# Designing a minibinder against a Streptomyces peptidase inhibitor

A phenylalanine in a helical stretch marked the centre of this binding site, with a strand on one side and charged residues around the rim. The target was a secreted peptidase inhibitor from Streptomyces, possibly one domain of it. All structures and outcomes here were computed, and none was confirmed by experiment.

Target: MMWKRIFATSAATLTLLGGSMLATAAPAQADGTCPSNALCIWDSTSFGGLRILTRSTNTCFNMGKFDFGYIRSYDNNLSVNGYVHNYAGSGVWYQARTLPAGGFSSDIGVPGLGGLAEDWVCMGSADLSDFVY

Starting binder: MLISKERLERLIKLLRENASKAEKMEVILEKKKVDGKDYYEVTIEIRNIDGSPEFEVSIYVEV

Predicted starting complex, target first:
Amino acid sequence: MMWKRIFATSAATLTLLGGSMLATAAPAQADGTCPSNALCIWDSTSFGGLRILTRSTNTCFNMGKFDFGYIRSYDNNLSVNGYVHNYAGSGVWYQARTLPAGGFSSDIGVPGLGGLAEDWVCMGSADLSDFVY
Amino acid sequence: MLISKERLERLIKLLRENASKAEKMEVILEKKKVDGKDYYEVTIEIRNIDGSPEFEVSIYVEV
């Protein structure tokens, strides 16, 4: 794959005060770049689409807070596991899958892992009950 | 990946509505040229109140 990222010199920090962005097709890039000591999840196969990156080893995050649907690919460069918790209704979650430390997958399968706004990902020894109760 | 304007707006709204007053959210735009086409790489950096980074969300938007 010969896609190269060519960086223009224009960079801007936009304070979140009401900007709108037009979103259209992005080219295929060498997605799958996850920094050392980070967990990355993507909502498309082959490490593409919307990426969530965290370097935290002992917290949880809610997938709906990021408008994140299904995990379709991941790369876990943390020293700890990630754990996907699916909502089963009535205030009950179950642990659906582990994203092992050092593990990766370019295609978790269809429909993907997670998929509900009430789903969570926890890293390391973080206990989901501290976040949802 | 393709990300619509509507999805980007929804993502920003969700992050703003769900952020506590202890969190800071910063949106960083970097214009990039890839294979002769112009894009913005939009990075939403979410920080704890002490300024340490917690999460980073990245998406591409065509100019």

The 63-residue binder surrounded that phenylalanine, the target's Phe66, with its own Leu11, Leu15, Ile46, Phe55 and Val57. Its third strand paired with the target's Arg51 and Leu53, while Arg7 and Arg10 in its helix formed salt bridges with target aspartates. Each mutant was compared with the working design, the best one up to that point. Edits always refer to binder residues.

## 1. Val27Tyr

With Val27Tyr, in the first strand, computed binding went up. Neither valine nor tyrosine kept steady contact with the target. The binding pose shifted, but the contacts did not explain the gain. Tyr27 was carried into the working design.

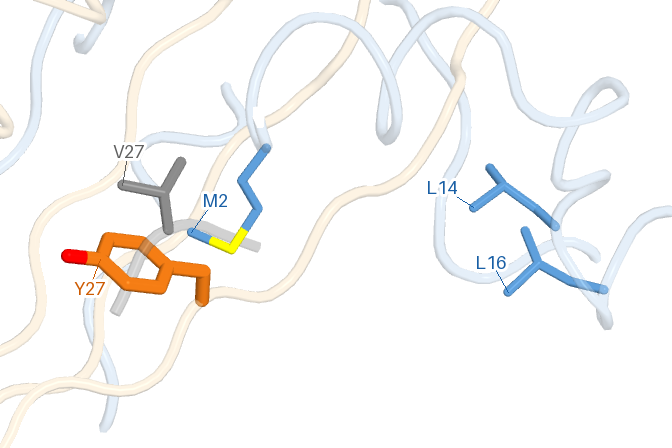
Val27Tyr near target Met2, Leu14 and Leu16, with the old side chain in gray, the new one in orange and target residues in blue. Dashes in these pictures mark polar contacts in a single prediction; the discussion ignores those that don't recur across predictions.

## 2. Arg10Gln and Glu56Tyr

Arg10Gln in the helix and Glu56Tyr in the third strand together scored far below the working design. Arg10 had formed a salt bridge with the target's Asp67. Glu56 had formed one with the target's Arg51 while lying against Leu53. The mutant could not be placed with confidence. Both replacements removed a complementary charge, but their effects could not be separated, and neither was kept.

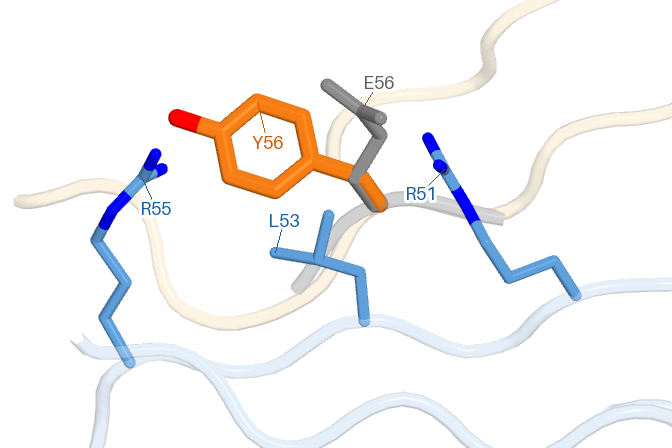
Glu56Tyr with target Arg51, Leu53 and Arg55.

## 3. Leu29Trp and Lys33Ile

Leu29Trp and Lys33Ile, both in the first strand, left predicted binding essentially unchanged. Leu29 had rested on the target's Ile6, whereas tryptophan only grazed the target's Leu14. Position 33 had no lasting contact either way. As the pose moved, binder Arg7 gained packing on target Leu50, and binder Val34 left target Pro27. The added hydrophobic bulk apparently found little to bury itself against, and the working design stayed as it was.

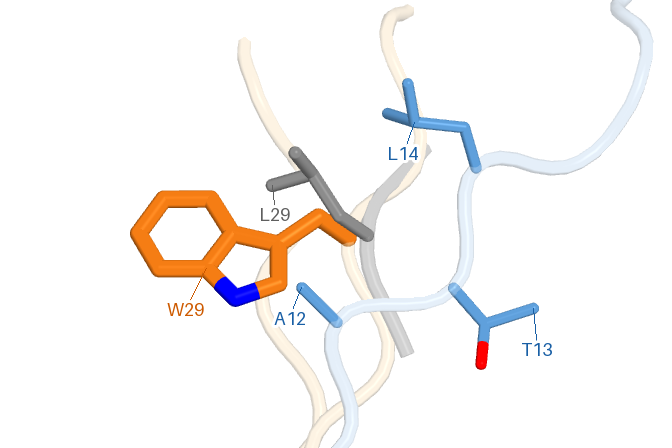
Leu29Trp near target Ala12, Thr13 and Leu14, with the old binder superimposed on the new pose.

## 4. Glu54Leu and Tyr60Lys

The mutant carrying Glu54Leu and Tyr60Lys, both in the third strand, outperformed the working design in silico by a wide margin. Leu54 kept the backbone hydrogen bond that glutamate had made to the target's Thr54. Tyr60 had packed against the target's Asp31, and lysine replaced this with a salt bridge. The pose shifted, and binder Val34 lost touch with target Pro27.

A positive charge suits a neighbouring aspartate, but the paired result could not assign credit to either edit. Both joined Tyr27 in the working design.

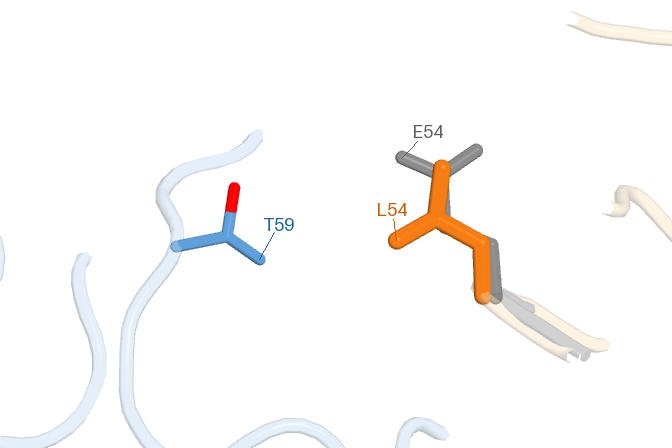
Glu54Leu near target Thr59, with the old binder superimposed on the new pose.

## 5. Ile59Trp

Predicted binding was sharply reduced by Ile59Trp, in the third strand. Tryptophan still lay against the target's Leu50, as isoleucine had. However, the pose shifted, and packing was lost between binder Leu11 and target Asp67 and between binder Ser58 and target Arg51. The large ring probably preserved its own contact at the expense of the surrounding fit. Ile59 stayed.

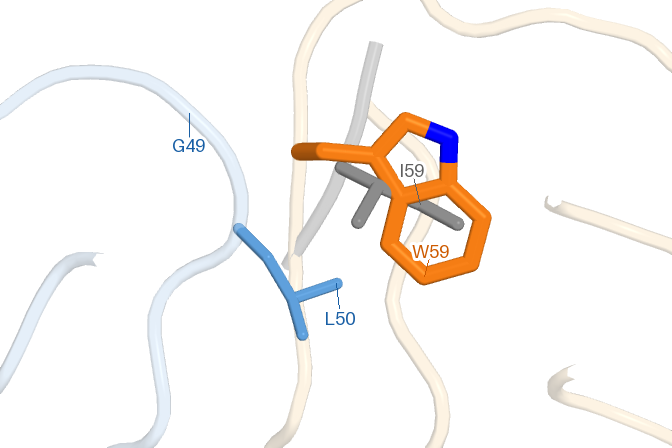
Ile59Trp with target Gly49 and Leu50.

## 6. Tyr27Ser

Tyr27Ser scored about level with the working design. The pose moved, and serine, like tyrosine, made no steady contact with the target. The earlier gain over valine therefore seemed not to require an aromatic ring. Tyr27 was retained.

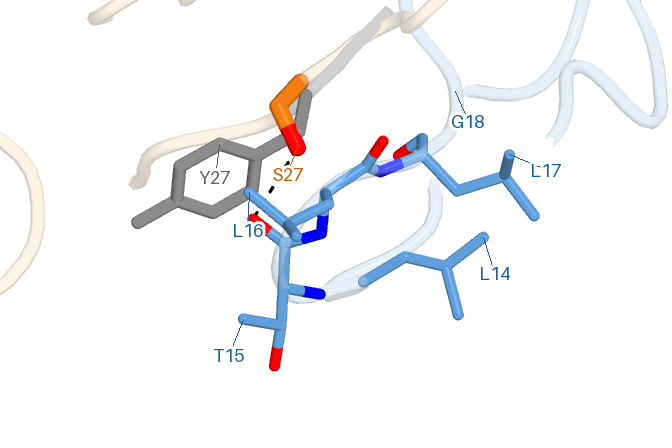
Tyr27Ser near target residues Leu14 to Gly18, with the old binder superimposed on the new pose.

## 7. Met1Leu and Glu56Leu

Computed binding held steady with Met1Leu, at the binder's N-terminus, and Glu56Leu. Both methionine and leucine at position 1 merely brushed the target's Ser44 and Gly49. In a shifted pose, Leu56 gave up the salt bridge to target Arg51 but kept its backbone hydrogen bond and its packing with Leu53. This suggested that the charge was dispensable if the side chain still covered Leu53. Neither edit was adopted.

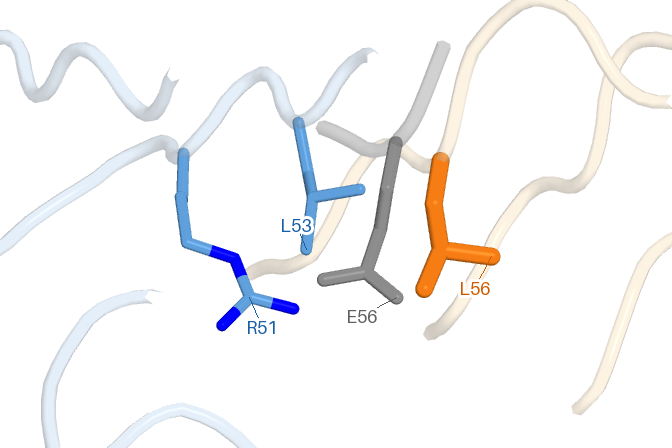
Glu56Leu with target Arg51 and Leu53.

## 8. Val57Asp

Val57Asp, in the middle of the third strand, underperformed badly in silico. Valine had nestled against the target's Leu50 and Phe66, and the mutant yielded no reliable binding pose. Burying a carboxylate between nonpolar side chains strips away its water without supplying a partner, which was the likely cost here. Val57 remained.

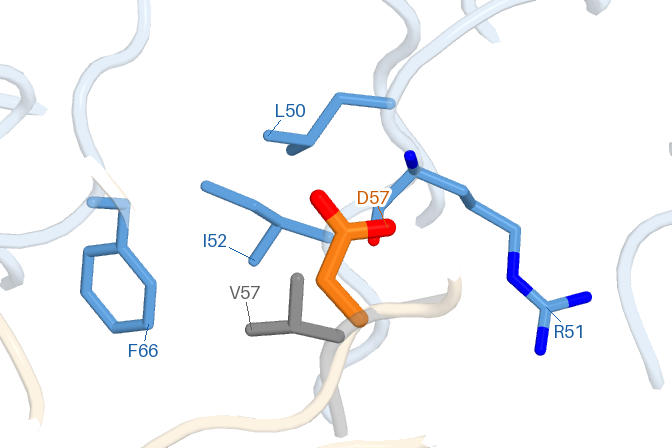
Val57Asp with target Leu50, Arg51, Ile52 and Phe66, the mutant overlaid on the earlier design's pose.

## 9. Arg7Pro and Glu26Lys

With Arg7Pro in the helix and Glu26Lys in the first strand, computed binding went down steeply. Arg7 had formed salt bridges with the target's Asp43 and Asp67, hydrogen-bonded to the Asp67 backbone and leaned on Leu50. Glu26 had made no steady contact. No trustworthy pose emerged for the mutant.

Proline cannot replace arginine's polar interactions and tends to disrupt helices, making it the likelier cause, although it was not tested alone. Both edits were discarded.

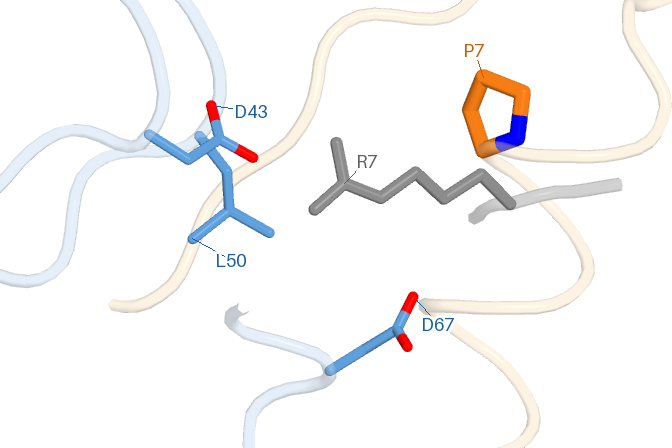
Arg7Pro with target Asp43, Leu50 and Asp67, the mutant overlaid on the earlier design's pose.

## 10. Lys60Asp

Predicted binding was about the same after the charge reversal Lys60Asp. The salt bridge to the target's Asp31 disappeared, the pose shifted, and aspartate found no steady partner. That bridge thus seemed an unlikely source of the gain in mutant 4, which may instead have come from Leu54 or from removing Tyr60. Lys60 stayed in the working design.

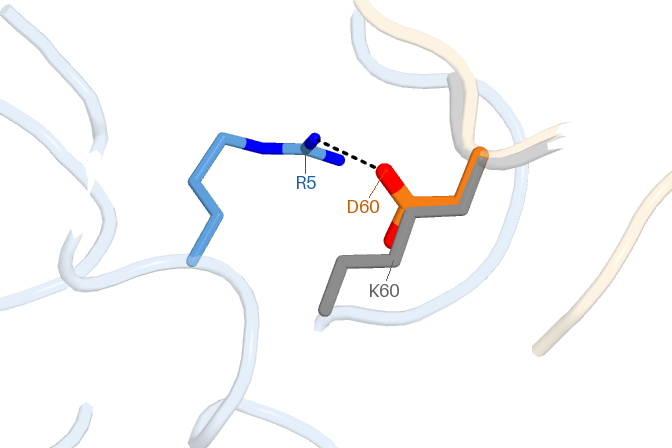
Lys60Asp near target Arg5, with the old binder superimposed on the new pose.

## 11. Phe55His and Val57Ala

Phe55His with Val57Ala, both in the third strand, scored far below the working design. Histidine kept phenylalanine's packing on the target's Thr54, Phe61 and Phe66, and added a hydrogen bond to Thr54. Alanine still touched Phe66 but no longer reached Leu50. Binder Pro53 and Leu54 picked up contacts with target Arg55, while binder Leu11 lost target Asp67.

The new contacts apparently could not repay a smaller, more polar hydrophobic centre. The share of each edit was unresolved, and neither was kept.

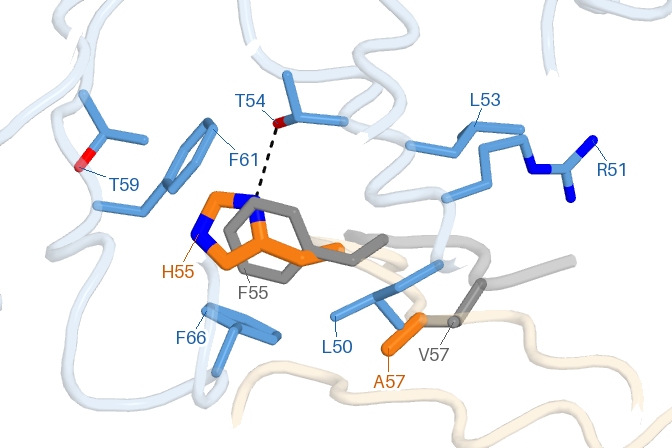
Phe55His and Val57Ala with target residues including Leu50, Thr54, Phe61 and Phe66.

## 12. Glu30Trp and Val57Trp

Glu30Trp in the first strand and Val57Trp greatly reduced predicted binding. Glu30 had no regular target partner, whereas Val57 had fitted against the target's Leu50 and Phe66. The mutant could not be confidently positioned on the target. Crowding at position 57 was a plausible explanation, though Trp30 may have contributed. The pair was dropped.

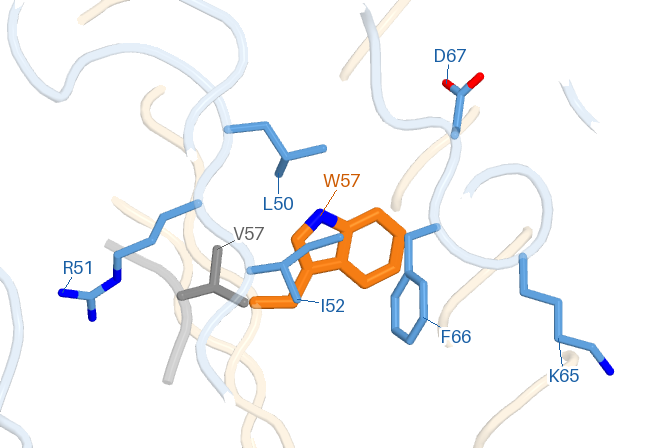
Val57Trp with target residues including Leu50, Ile52, Phe66 and Asp67.

## 13. Glu56Asp

Glu56Asp underperformed the working design in silico. The pose shifted, and although aspartate kept the backbone hydrogen bond with the target's Leu53, it lost both the packing on that residue and the salt bridge to Arg51. Leucine had been tolerated here in mutant 7 without the bridge, so reaching Leu53 probably mattered more than carrying a negative charge. Glu56 was retained.

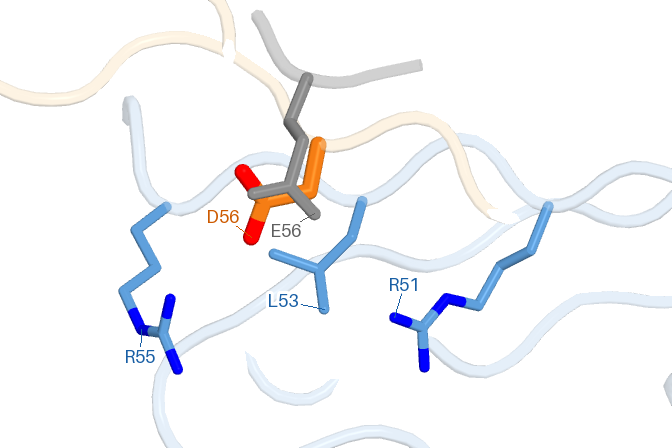
Glu56Asp with target Arg51, Leu53 and Arg55.

## 14. Tyr27Gln and Glu30Leu

Computed binding went down with Tyr27Gln and Glu30Leu. Neither first-strand position held a steady contact with the target before or after. The pose moved, but the contacts offered no explanation for the decline, and both edits were left behind.

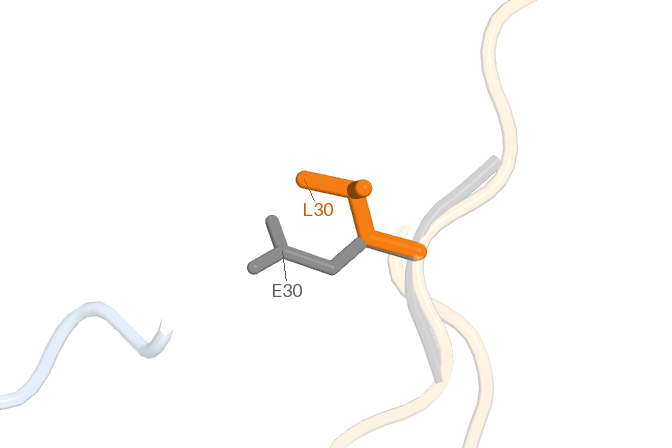
Glu30Leu, with the old binder superimposed on the new pose and no target residue near enough to draw.

## 15. Phe55Ile

Phe55Ile scored far below the working design. In the shifted pose, isoleucine still touched the target's Phe61 and Phe66 but no longer packed on Thr54. This single edit showed that hydrophobic character alone was insufficient in the model. A broad, flat ring probably filled the space beside the target's aromatic residues better than a branched chain. Phe55 stayed.

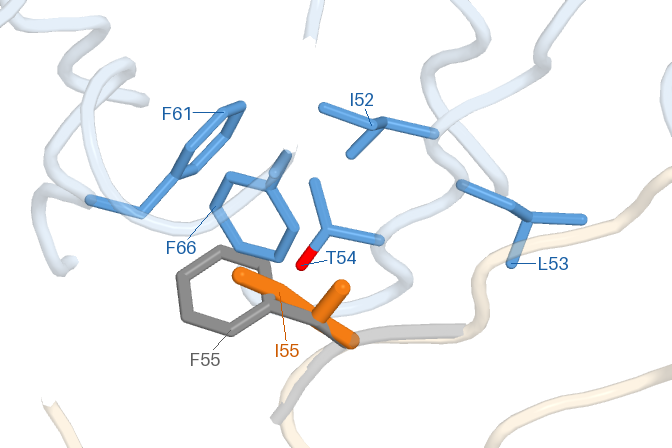
Phe55Ile with target Ile52, Leu53, Thr54, Phe61 and Phe66, the old binder superimposed on the new pose.

## 16. Leu14Ile and Phe55Tyr

Predicted binding was strongly reduced by Leu14Ile in the helix together with Phe55Tyr. Ile14 still packed on the target's Asp67, and Tyr55 on Thr54, Phe61 and Phe66. Yet the pose shifted, separating binder Leu11 from target Asp67 and binder Leu15 from target Lys65. Either the added hydroxyl or isoleucine's branching close to the helix backbone could have disturbed the fit. Neither edit was kept.

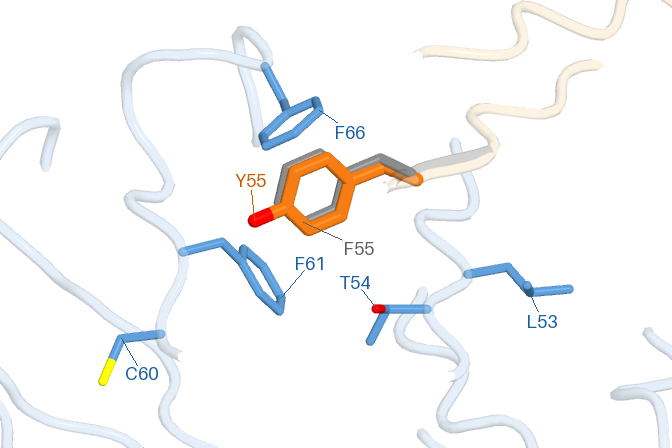
Phe55Tyr with target Leu53, Thr54, Cys60, Phe61 and Phe66, the old binder superimposed on the new pose.

## The resulting design

The best design overall was mutant 4, carrying Val27Tyr, Glu54Leu and Tyr60Lys. It scored far above the starting binder, and its interface was predicted with confidence.

Final binder: MLISKERLERLIKLLRENASKAEKMEYILEKKKVDGKDYYEVTIEIRNIDGSPLFEVSIKVEV

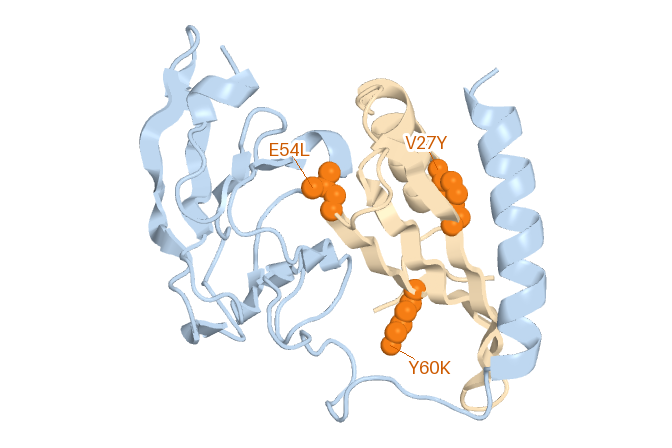
The whole final complex, with the target in pale blue, the binder in pale orange and the side chains that differ from the start as orange spheres.

## What the target wanted from a binder

The predictions favored a closely fitted nonpolar centre over the target's Leu50, Phe61 and Phe66. On the binder, this meant phenylalanine at 55, a compact valine at 57 and isoleucine at 59, with Leu11, Leu15 and Ile46 also surrounding Phe66. Charge at 57, extra bulk at 59 and loss of the ring at 55 were each strongly disfavored. Every other replacement at 55 or 57 also fared poorly, though only in paired edits.

Along the target's strand, the favored design kept backbone pairing through binder positions 56 and 58, with a side chain at 56 long enough to pack on Leu53. Glutamate or leucine served there, whereas aspartate was one to avoid. In the binder's helix, Arg7 met target Asp43 and Asp67, and Arg10 also met Asp67. The predictions favored keeping both arginines, although neither was changed alone.

At the edges, the predictions favored Tyr27 and the combination of Leu54 and Lys60, but serine at 27 or aspartate at 60 did about as well. These positions left room for variation, while the hydrophobic centre appeared to need a precise fit.